The starting design is a nanobody that sits against a mostly helical, hydrophobic patch of a nuclear transport factor 2 family protein from the Terrabacteria group. All structures and outcomes here are computed predictions, and none comes from an assay.

Target sequence: MNNNEELIYKLYTSFQNKDFKAIQSCYHEDATFTDHAFPNLKGKEPSAMWNMLFGNNDHVEITFDSVQADDYTGQARWIAKYPFSQTGRNVTNVIHASFEFKDGKIVKHEEDFDFNKWSRMAFGPIGFLIGWTPFFKKKIQKTADERLVKYIAKHSEYQN

Starting nanobody: EVQLVESGGGLVQPGGSLRLSCAASGGTISTSIMGWFRQAPGKEREFVAAIFARYGTTAYADSVKGRFTISADNSKNTAYLQMNSLKPEDTAVYYCAKLNLNLRLDWGQGTLVTVSS

Backbone model:
Amino acid sequence: MNNNEELIYKLYTSFQNKDFKAIQSCYHEDATFTDHAFPNLKGKEPSAMWNMLFGNNDHVEITFDSVQADDYTGQARWIAKYPFSQTGRNVTNVIHASFEFKDGKIVKHEEDFDFNKWSRMAFGPIGFLIGWTPFFKKKIQKTADERLVKYIAKHSEYQN
Amino acid sequence: EVQLVESGGGLVQPGGSLRLSCAASGGTISTSIMGWFRQAPGKEREFVAAIFARYGTTAYADSVKGRFTISADNSKNTAYLQMNSLKPEDTAVYYCAKLNLNLRLDWGQGTLVTVSS
């Protein structure tokens, strides 16, 4: 296992253990993160997001596999199982991650998952009606961003 | 208050066609998302099709793609489900749904579709 594969392994084992200092140490200071809910996170924001999502959720279960990397890029598959906080519905989300590395740290982190399937699990019948629409995706992104901004305002370790 | 009234259900032979209608009153469909769901005996209610009436954009369950077509007539405040190449597994009560302002669904009473020889 090369150093970048060890870094990806460290990230996901830190997710499992809720070791948020270890998670933060995996990211380069110039890191970016992108997924369907958080399309443009920078700096300390990816670490803050993970603490916000995992920190108070004792029911989140995380598994991962397919870790592969070279000197420049990497990938993994991971699965999050959790009750969705807004509805209480159970979600099993299968996520494909890709990475770029700089100075032994993650400098670019992109994630993809089936947003429609996630919407159906999280919102039930409503998710079936609206999960395919761009306006719902934008509303999820706006709500997620507002939540993260409030979280960072209360947690000085993620402030610049 | 929004009311949704489905019509057009009935008995049809396999391979046949039916057109379901969902007339809305007390609310406008042109700025909303309309959908069809179905529930077979002993099964959970499942998604069939959706339309964002303003733009005409649609989505379908995999089991009905290519056979069913959802449409809307904003002037009649009515959504439609054209069902072609019907199969016995399409037998269900079909429900119309409309997304309301609070991100909740208004439901119709349902119309029975039976596909049998």
């Amino acid at each position: 296992m090369n150093n970048n594969e060890e870094l990806i392994y460290k990230l996901y084992t830190s997710f499992q253990n809720k070791d948020f200092k270890a998670i933060q140490s995996c990211y380069h200071e110039d890191a970016t993160f992108t997924d369907h809910a958080f399309p443009n996170l920078k700096g300390k924001e990816p670490s803050a997001m993970w603490n916000m999502l995992f920190g108070n959720n004792d029911h989140v279960e995380i598994t991962f596999d397919s870790v592969q990397a070279d000197d420049y890029t990497g990938q993994a598959r991971w699965i999050a199982k959790y009750p969705f906080s807004q509805t209480g519905r159970n979600v099993t989300n299968v996520i494909h991650a890709s990475f770029e590395f700089k100075d032994g740290k993650i400098v670019k982190h992109e994630e993809d998952f089936d947003f429609n399937k996630w919407s159906r699990m999280a919102f039930g019948p409503i998710g079936f009606l609206i999960g395919w629409t761009p306006f719902f995706k934008k509303k999820i992104q706006k709500t997620a961003d507002e939540r993260l901004v409030k979280y960072i305002a209360k947690h000085s370790e993620y402030q610049n | 208050e929004v009311q949704l009234v489905e019509s057009g259900g009935g008995l049809v032979q396999p391979g046949g066609s039916l057109r379901l209608s969902c007339a809305a009153s007390g609310g406008t469909i042109s700025t909303s998302i309309m959908g069809w769901f179905r529930q077979a005996p002993g099964k959970e209610r499942e998604f069939v099709a959706a339309i964002f009436a303003r733009y005409g954009t649609t989505a379908y369950a995999d089991s009905v793609k290519g056979r069913f077509t959802i449409s809307a007539d904003n002037s009649k405040n009515t959504a439609y489900l054209q069902m072609n190449s019907l199969k016995p597994e399409d037998t269900a009560v079909y429900y119309c749904a409309k997304l309301n302002l609070n991100l909740r669904l208004d439901w119709g009473q349902g119309t029975l579709v039976t596909v049998s020889s």

Numbering runs sequentially along each chain, not by an antibody scheme. From CDR1, the binder's Ile33 lies against target Leu129, Ile130 and Phe135. In CDR2, Ala50, Thr57 and Ala59 surround target Trp132, while Phe52 meets Phe135. In CDR3, Leu103 reaches target Lys139, and Leu105 covers Pro125, Ile126 and Leu129. Framework residues Phe37 and Phe47 rest on target Phe128. Each round mutates the binder and is compared with the reference, the best design so far.

Round 1 changes Thr28 to Lys and Leu103 to Phe, and comes out ahead in the prediction. Position 28, in CDR1, makes no lasting contact either way. Leu103 reached only target Lys139, whereas the broader ring also meets Ile126, Ile130 and Phe136. Burying that oily surface is the likelier explanation, though neither mutation is tried alone. Both enter the reference.

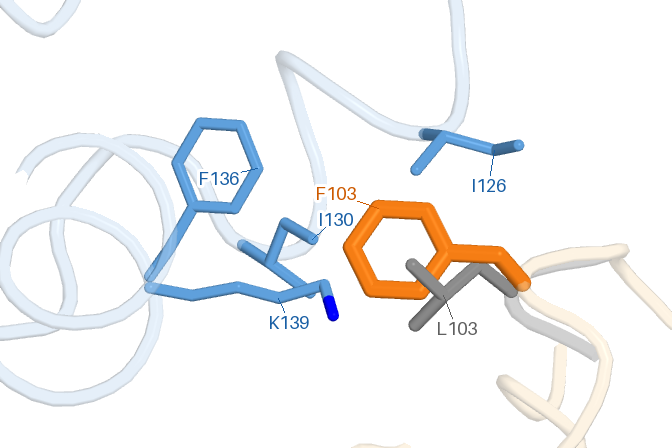
Leu103 to Phe, with the old side chain gray, the new one orange, and target Ile126, Ile130, Phe136 and Lys139 blue. Each close-up shows one of several predicted models, with close polar atoms joined by dashes; the text counts only contacts that most of the models share.

Round 2, Phe103 to Tyr with Arg104 to Tyr, is far inferior by the score. The variant has no reliable placement, so its contacts cannot be read. Burying a hydroxyl at 103 may be costly, or a ring may not fit at 104, where arginine only grazed target Ile126.

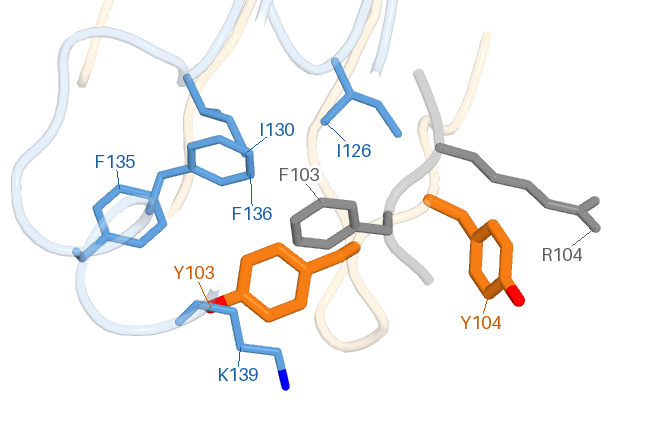
Phe103 to Tyr and Arg104 to Tyr, with target Ile126, Ile130, Phe135, Phe136 and Lys139.

In round 3, Arg104 to Trp and Leu105 to Tyr are expected to reduce affinity sharply. Again no dependable pose emerges. Leu105 lay against target Pro125 and Ile126, and two large neighboring rings may crowd that stretch of helix.

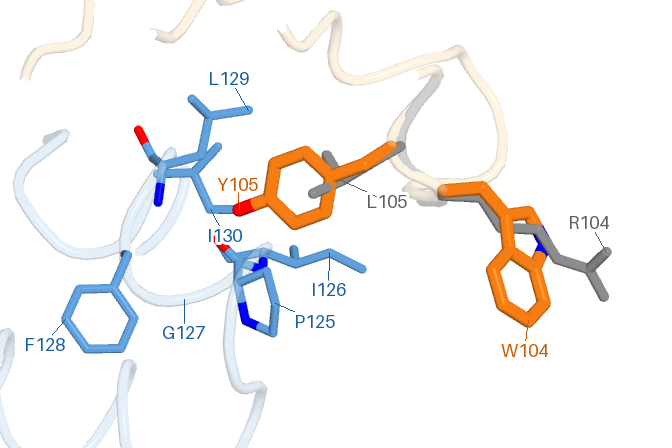
Arg104 to Trp and Leu105 to Tyr, overlaid on the reference pose near target Pro125, Ile126 and Leu129.

Round 4 pairs Gly35 to Ile with Ala59 to Pro and falls far behind in the prediction. The binding position becomes uncertain. Gly35, in CDR1, just brushed target Leu129 and may have no room for a branched side chain, while proline could distort the backbone beside target Trp132.

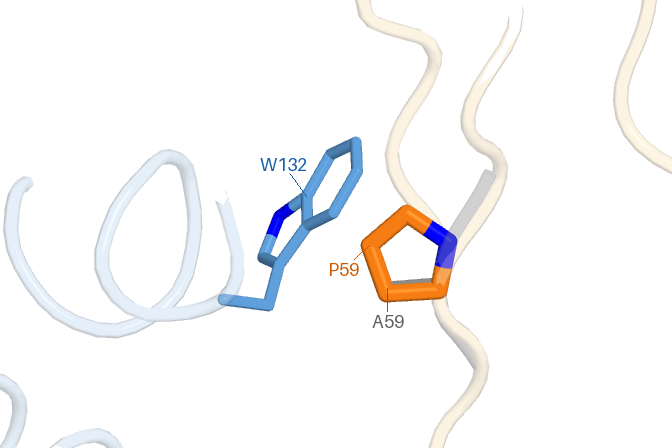
Ala59 to Pro, overlaid on the reference pose beside target Trp132.

Ala59 to Gly and Leu105 to Asn, in round 5, prove greatly inferior by the score. With no trustworthy pose, the cause can only be inferred. Glycine removes the methyl group that touched target Trp132, and asparagine offers a polar amide to nonpolar Pro125 and Ile126.

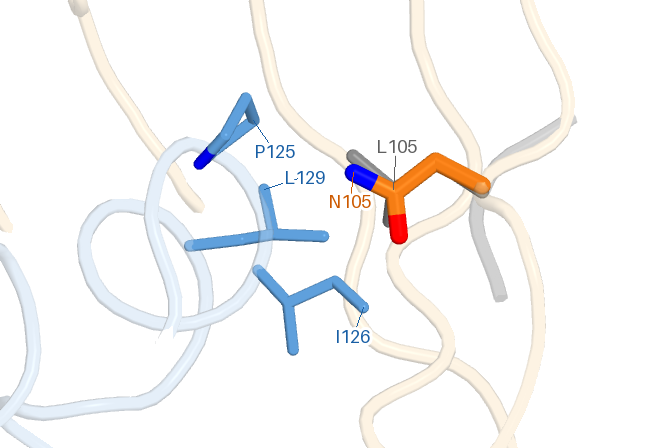
Leu105 to Asn, overlaid on the reference pose near target Pro125, Ile126 and Leu129.

Round 6 makes one mutation, Thr57 to Leu, which is expected to reduce affinity. Both side chains touch target Trp132, but in CDR3, Leu99 loses target Ile130 and Phe103 loses Lys139. The longer side chain may shift the whole binder, so extra hydrophobicity need not help.

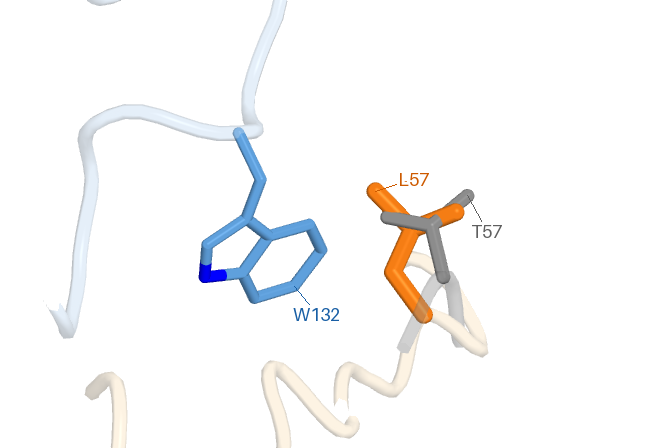
Thr57 to Leu beside target Trp132.

Round 7 tries Phe52 to Pro and Leu105 to Val, and comes out behind in the prediction. Proline gives up the contact with target Phe135, and valine keeps Ile126 but misses Pro125. The binder's Trp107 also leaves Pro125. Ile33 trades target Ile130 for Thr133 and Phe136, which apparently does not compensate.

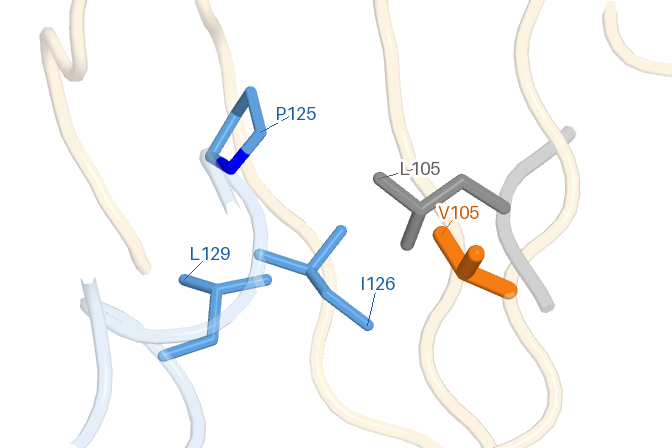
Leu105 to Val, with target Pro125, Ile126 and Leu129.

With Ala50 to Ile and Leu99 to Val, round 8 is expected to reduce affinity greatly. No convincing complex is predicted. Ala50 sat against target Trp132, where isoleucine may be too large, but valine could also disturb the contact Leu99 made with Ile130.

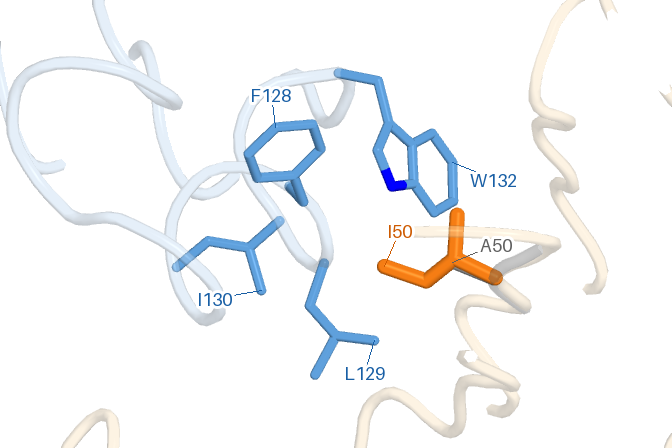
Ala50 to Ile, overlaid on the reference pose near target Phe128, Leu129, Ile130 and Trp132.

Round 9 changes only Leu99 to Ala and is superior by the score. Leucine touched target Ile130, whereas alanine touches Leu129. The binder's Ala50 also regains Leu129 and Leu101 picks up Phe135, although Leu105 loses Pro125. Removing bulk here probably lets the helix settle more comfortably. Ala99 joins the reference.

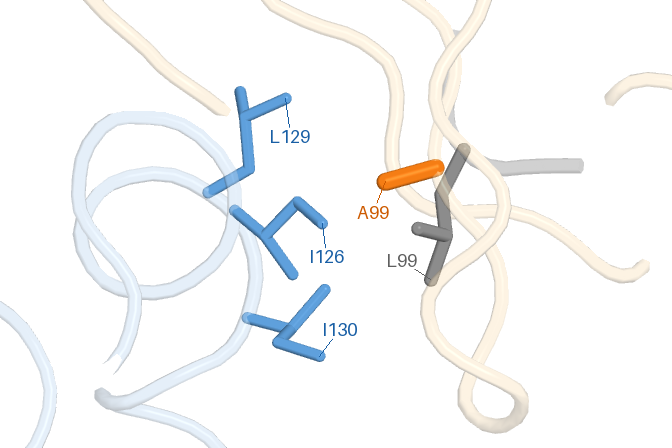
Leu99 to Ala, with target Ile126, Leu129 and Ile130.

In round 10, Ile33 to Val and Phe52 to Ile are expected to enhance affinity. The shorter valine still reaches target Leu129 and Ile130. Ile52 keeps Phe135 and adds Trp132 and Thr133, suggesting that a compact, branched side chain suits this loop. The credit cannot be divided, and both mutations carry forward.

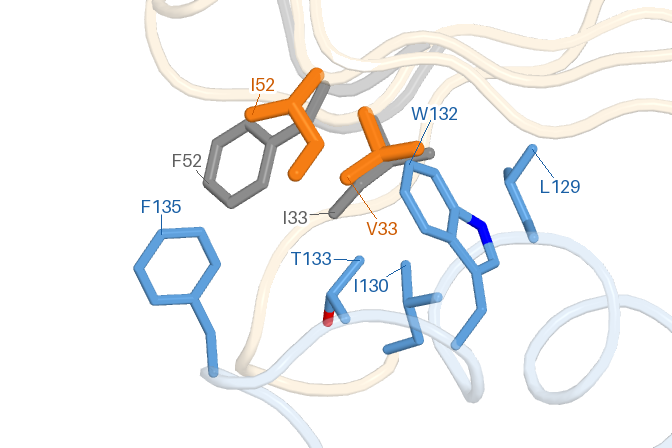
Ile33 to Val and Phe52 to Ile, with target Leu129, Ile130, Trp132, Thr133 and Phe135.

Round 11, Val33 to Ile with Ile52 to Asn, lands far behind in the prediction. Ile33 adds contacts with target Thr133 and Phe135, but Asn52 only skims Trp132 and Phe135. Replacing hydrocarbon with an amide beside those rings probably costs more than any added contact returns.

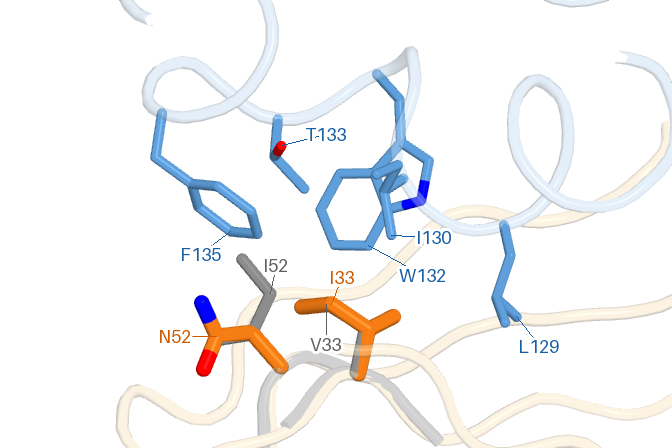
Val33 to Ile and Ile52 to Asn, with target Leu129, Ile130, Trp132, Thr133 and Phe135.

Round 12 brings Val33 to Ala and Asn100 to Asp, and is superior by the score. Even alanine keeps target Leu129 and Ile130, while position 100, in CDR3, only grazes Ile130 before and after. The binder's Phe37 and Ala50 gain Leu129 as Phe47 loses it, Ile52 leaves Phe135, and Phe103 exchanges Ile130 for Ile140. A smaller residue 33 may permit better seating; the contacts reveal no role for the new charge. Both mutations enter the reference.

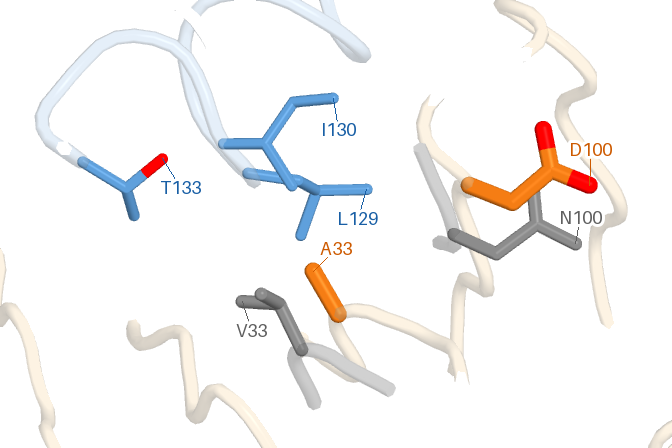
Val33 to Ala and Asn100 to Asp, with target Leu129, Ile130 and Thr133.

Ala33 to Ile and Asp100 to Asn, in round 13, are expected to reduce affinity. Their own contacts stay the same, but Ala50 loses target Leu129, Leu105 loses Pro125, and Phe103 returns from Ile140 to Ile130. This fits the idea that bulk at 33 displaces other residues, though the lost charge may also matter.

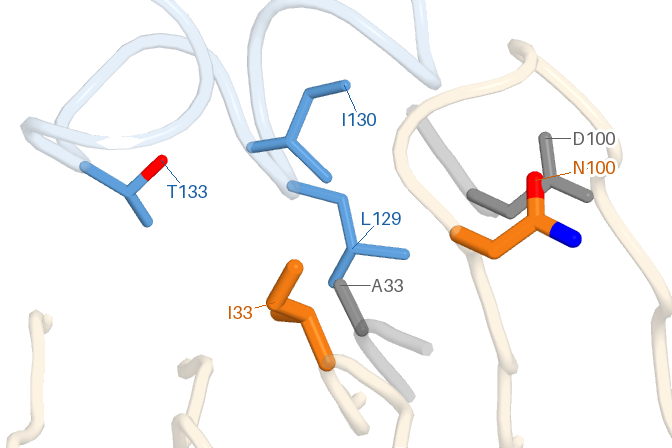
Ala33 to Ile and Asp100 to Asn, with target Leu129, Ile130 and Thr133.

Round 14 changes Ile52 to Leu and comes out about level in the prediction. Leucine keeps target Trp132 and Thr133 and adds Phe135. Either aliphatic shape seems to serve, and the reference retains isoleucine.

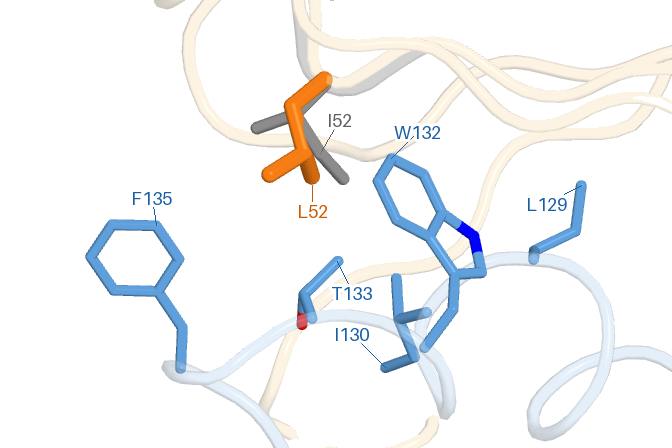
Ile52 to Leu, with target Leu129, Ile130, Trp132, Thr133 and Phe135.

Round 15 combines Ala50 to Thr with Phe103 to Arg and is inferior by the score. Thr50 keeps its packing and hydrogen-bonds to the backbone of target Leu129. Arg103 hydrogen-bonds to target Gln86 and keeps Phe123 and Ile126, but abandons Phe136, Lys139 and Ile140. Polar groups pay to shed water, so the new bonds probably cannot replace the ring's burial.

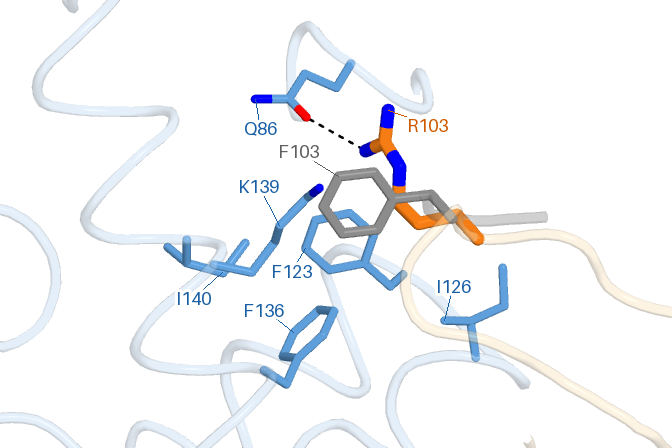
Phe103 to Arg, with target Gln86, Phe123, Ile126, Phe136, Lys139 and Ile140.

In round 16, Leu105 to Tyr comes out behind in the prediction. Tyrosine still covers target Pro125 and Ile126, but Ala33 loses Ile130 and Phe103 loses Ile140. The ring may nudge the binder out of place. A pose survives here, which suggests that Trp104 contributed to the larger loss in round 3.

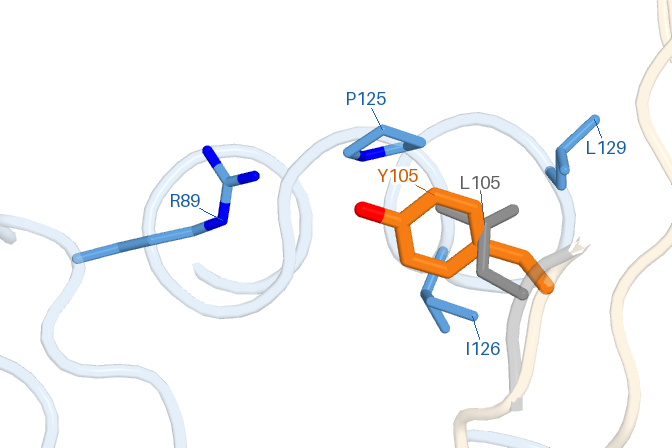
Leu105 to Tyr, with target Arg89, Pro125, Ile126 and Leu129.

The best design is the one from round 12, carrying Lys28, Ala33, Ile52, Ala99, Asp100 and Phe103. It comes out far ahead of the start in the prediction, with a confidently modelled interface.

Final nanobody: EVQLVESGGGLVQPGGSLRLSCAASGGKISTSAMGWFRQAPGKEREFVAAIIARYGTTAYADSVKGRFTISADNSKNTAYLQMNSLKPEDTAVYYCAKADLNFRLDWGQGTLVTVSS

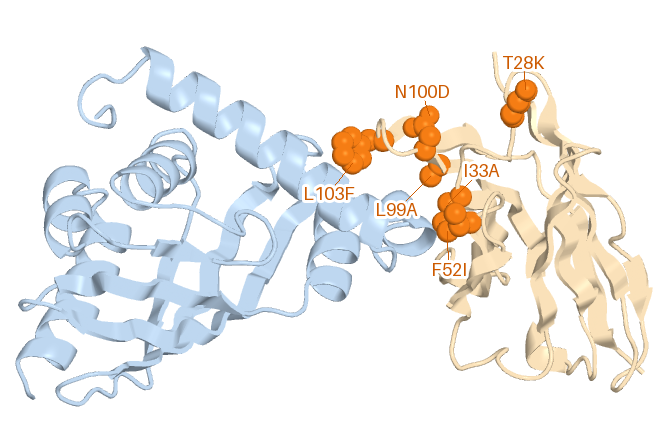
The final complex, with the target pale blue, the binder pale orange, and side chains that differ from the start as orange spheres.

For this target, the predictions favor a close-fitting hydrophobic surface. They prefer phenylalanine at binder position 103, among target Phe123, Ile126, Phe136, Lys139 and Ile140, and leucine at 105, over Pro125 and Ile126. Facing target Leu129, they favor alanine at 99 and probably at 33. Around target Trp132, they favor isoleucine or leucine at 52, with Ala50, Thr57 and Ala59 left small. The binder's Phe37, Phe47 and Trp107 cover the Pro125 to Leu129 stretch, and Tyr55 and Leu101 meet Phe135, though none of these five is varied.

The predictions disfavor leucine at 57 and tyrosine at 105. On the weaker evidence of paired mutations, they also argue against polar residues at 52, 103 or 105, proline at 52 or 59, bulk at 35 or 50, and aromatic rings at 104.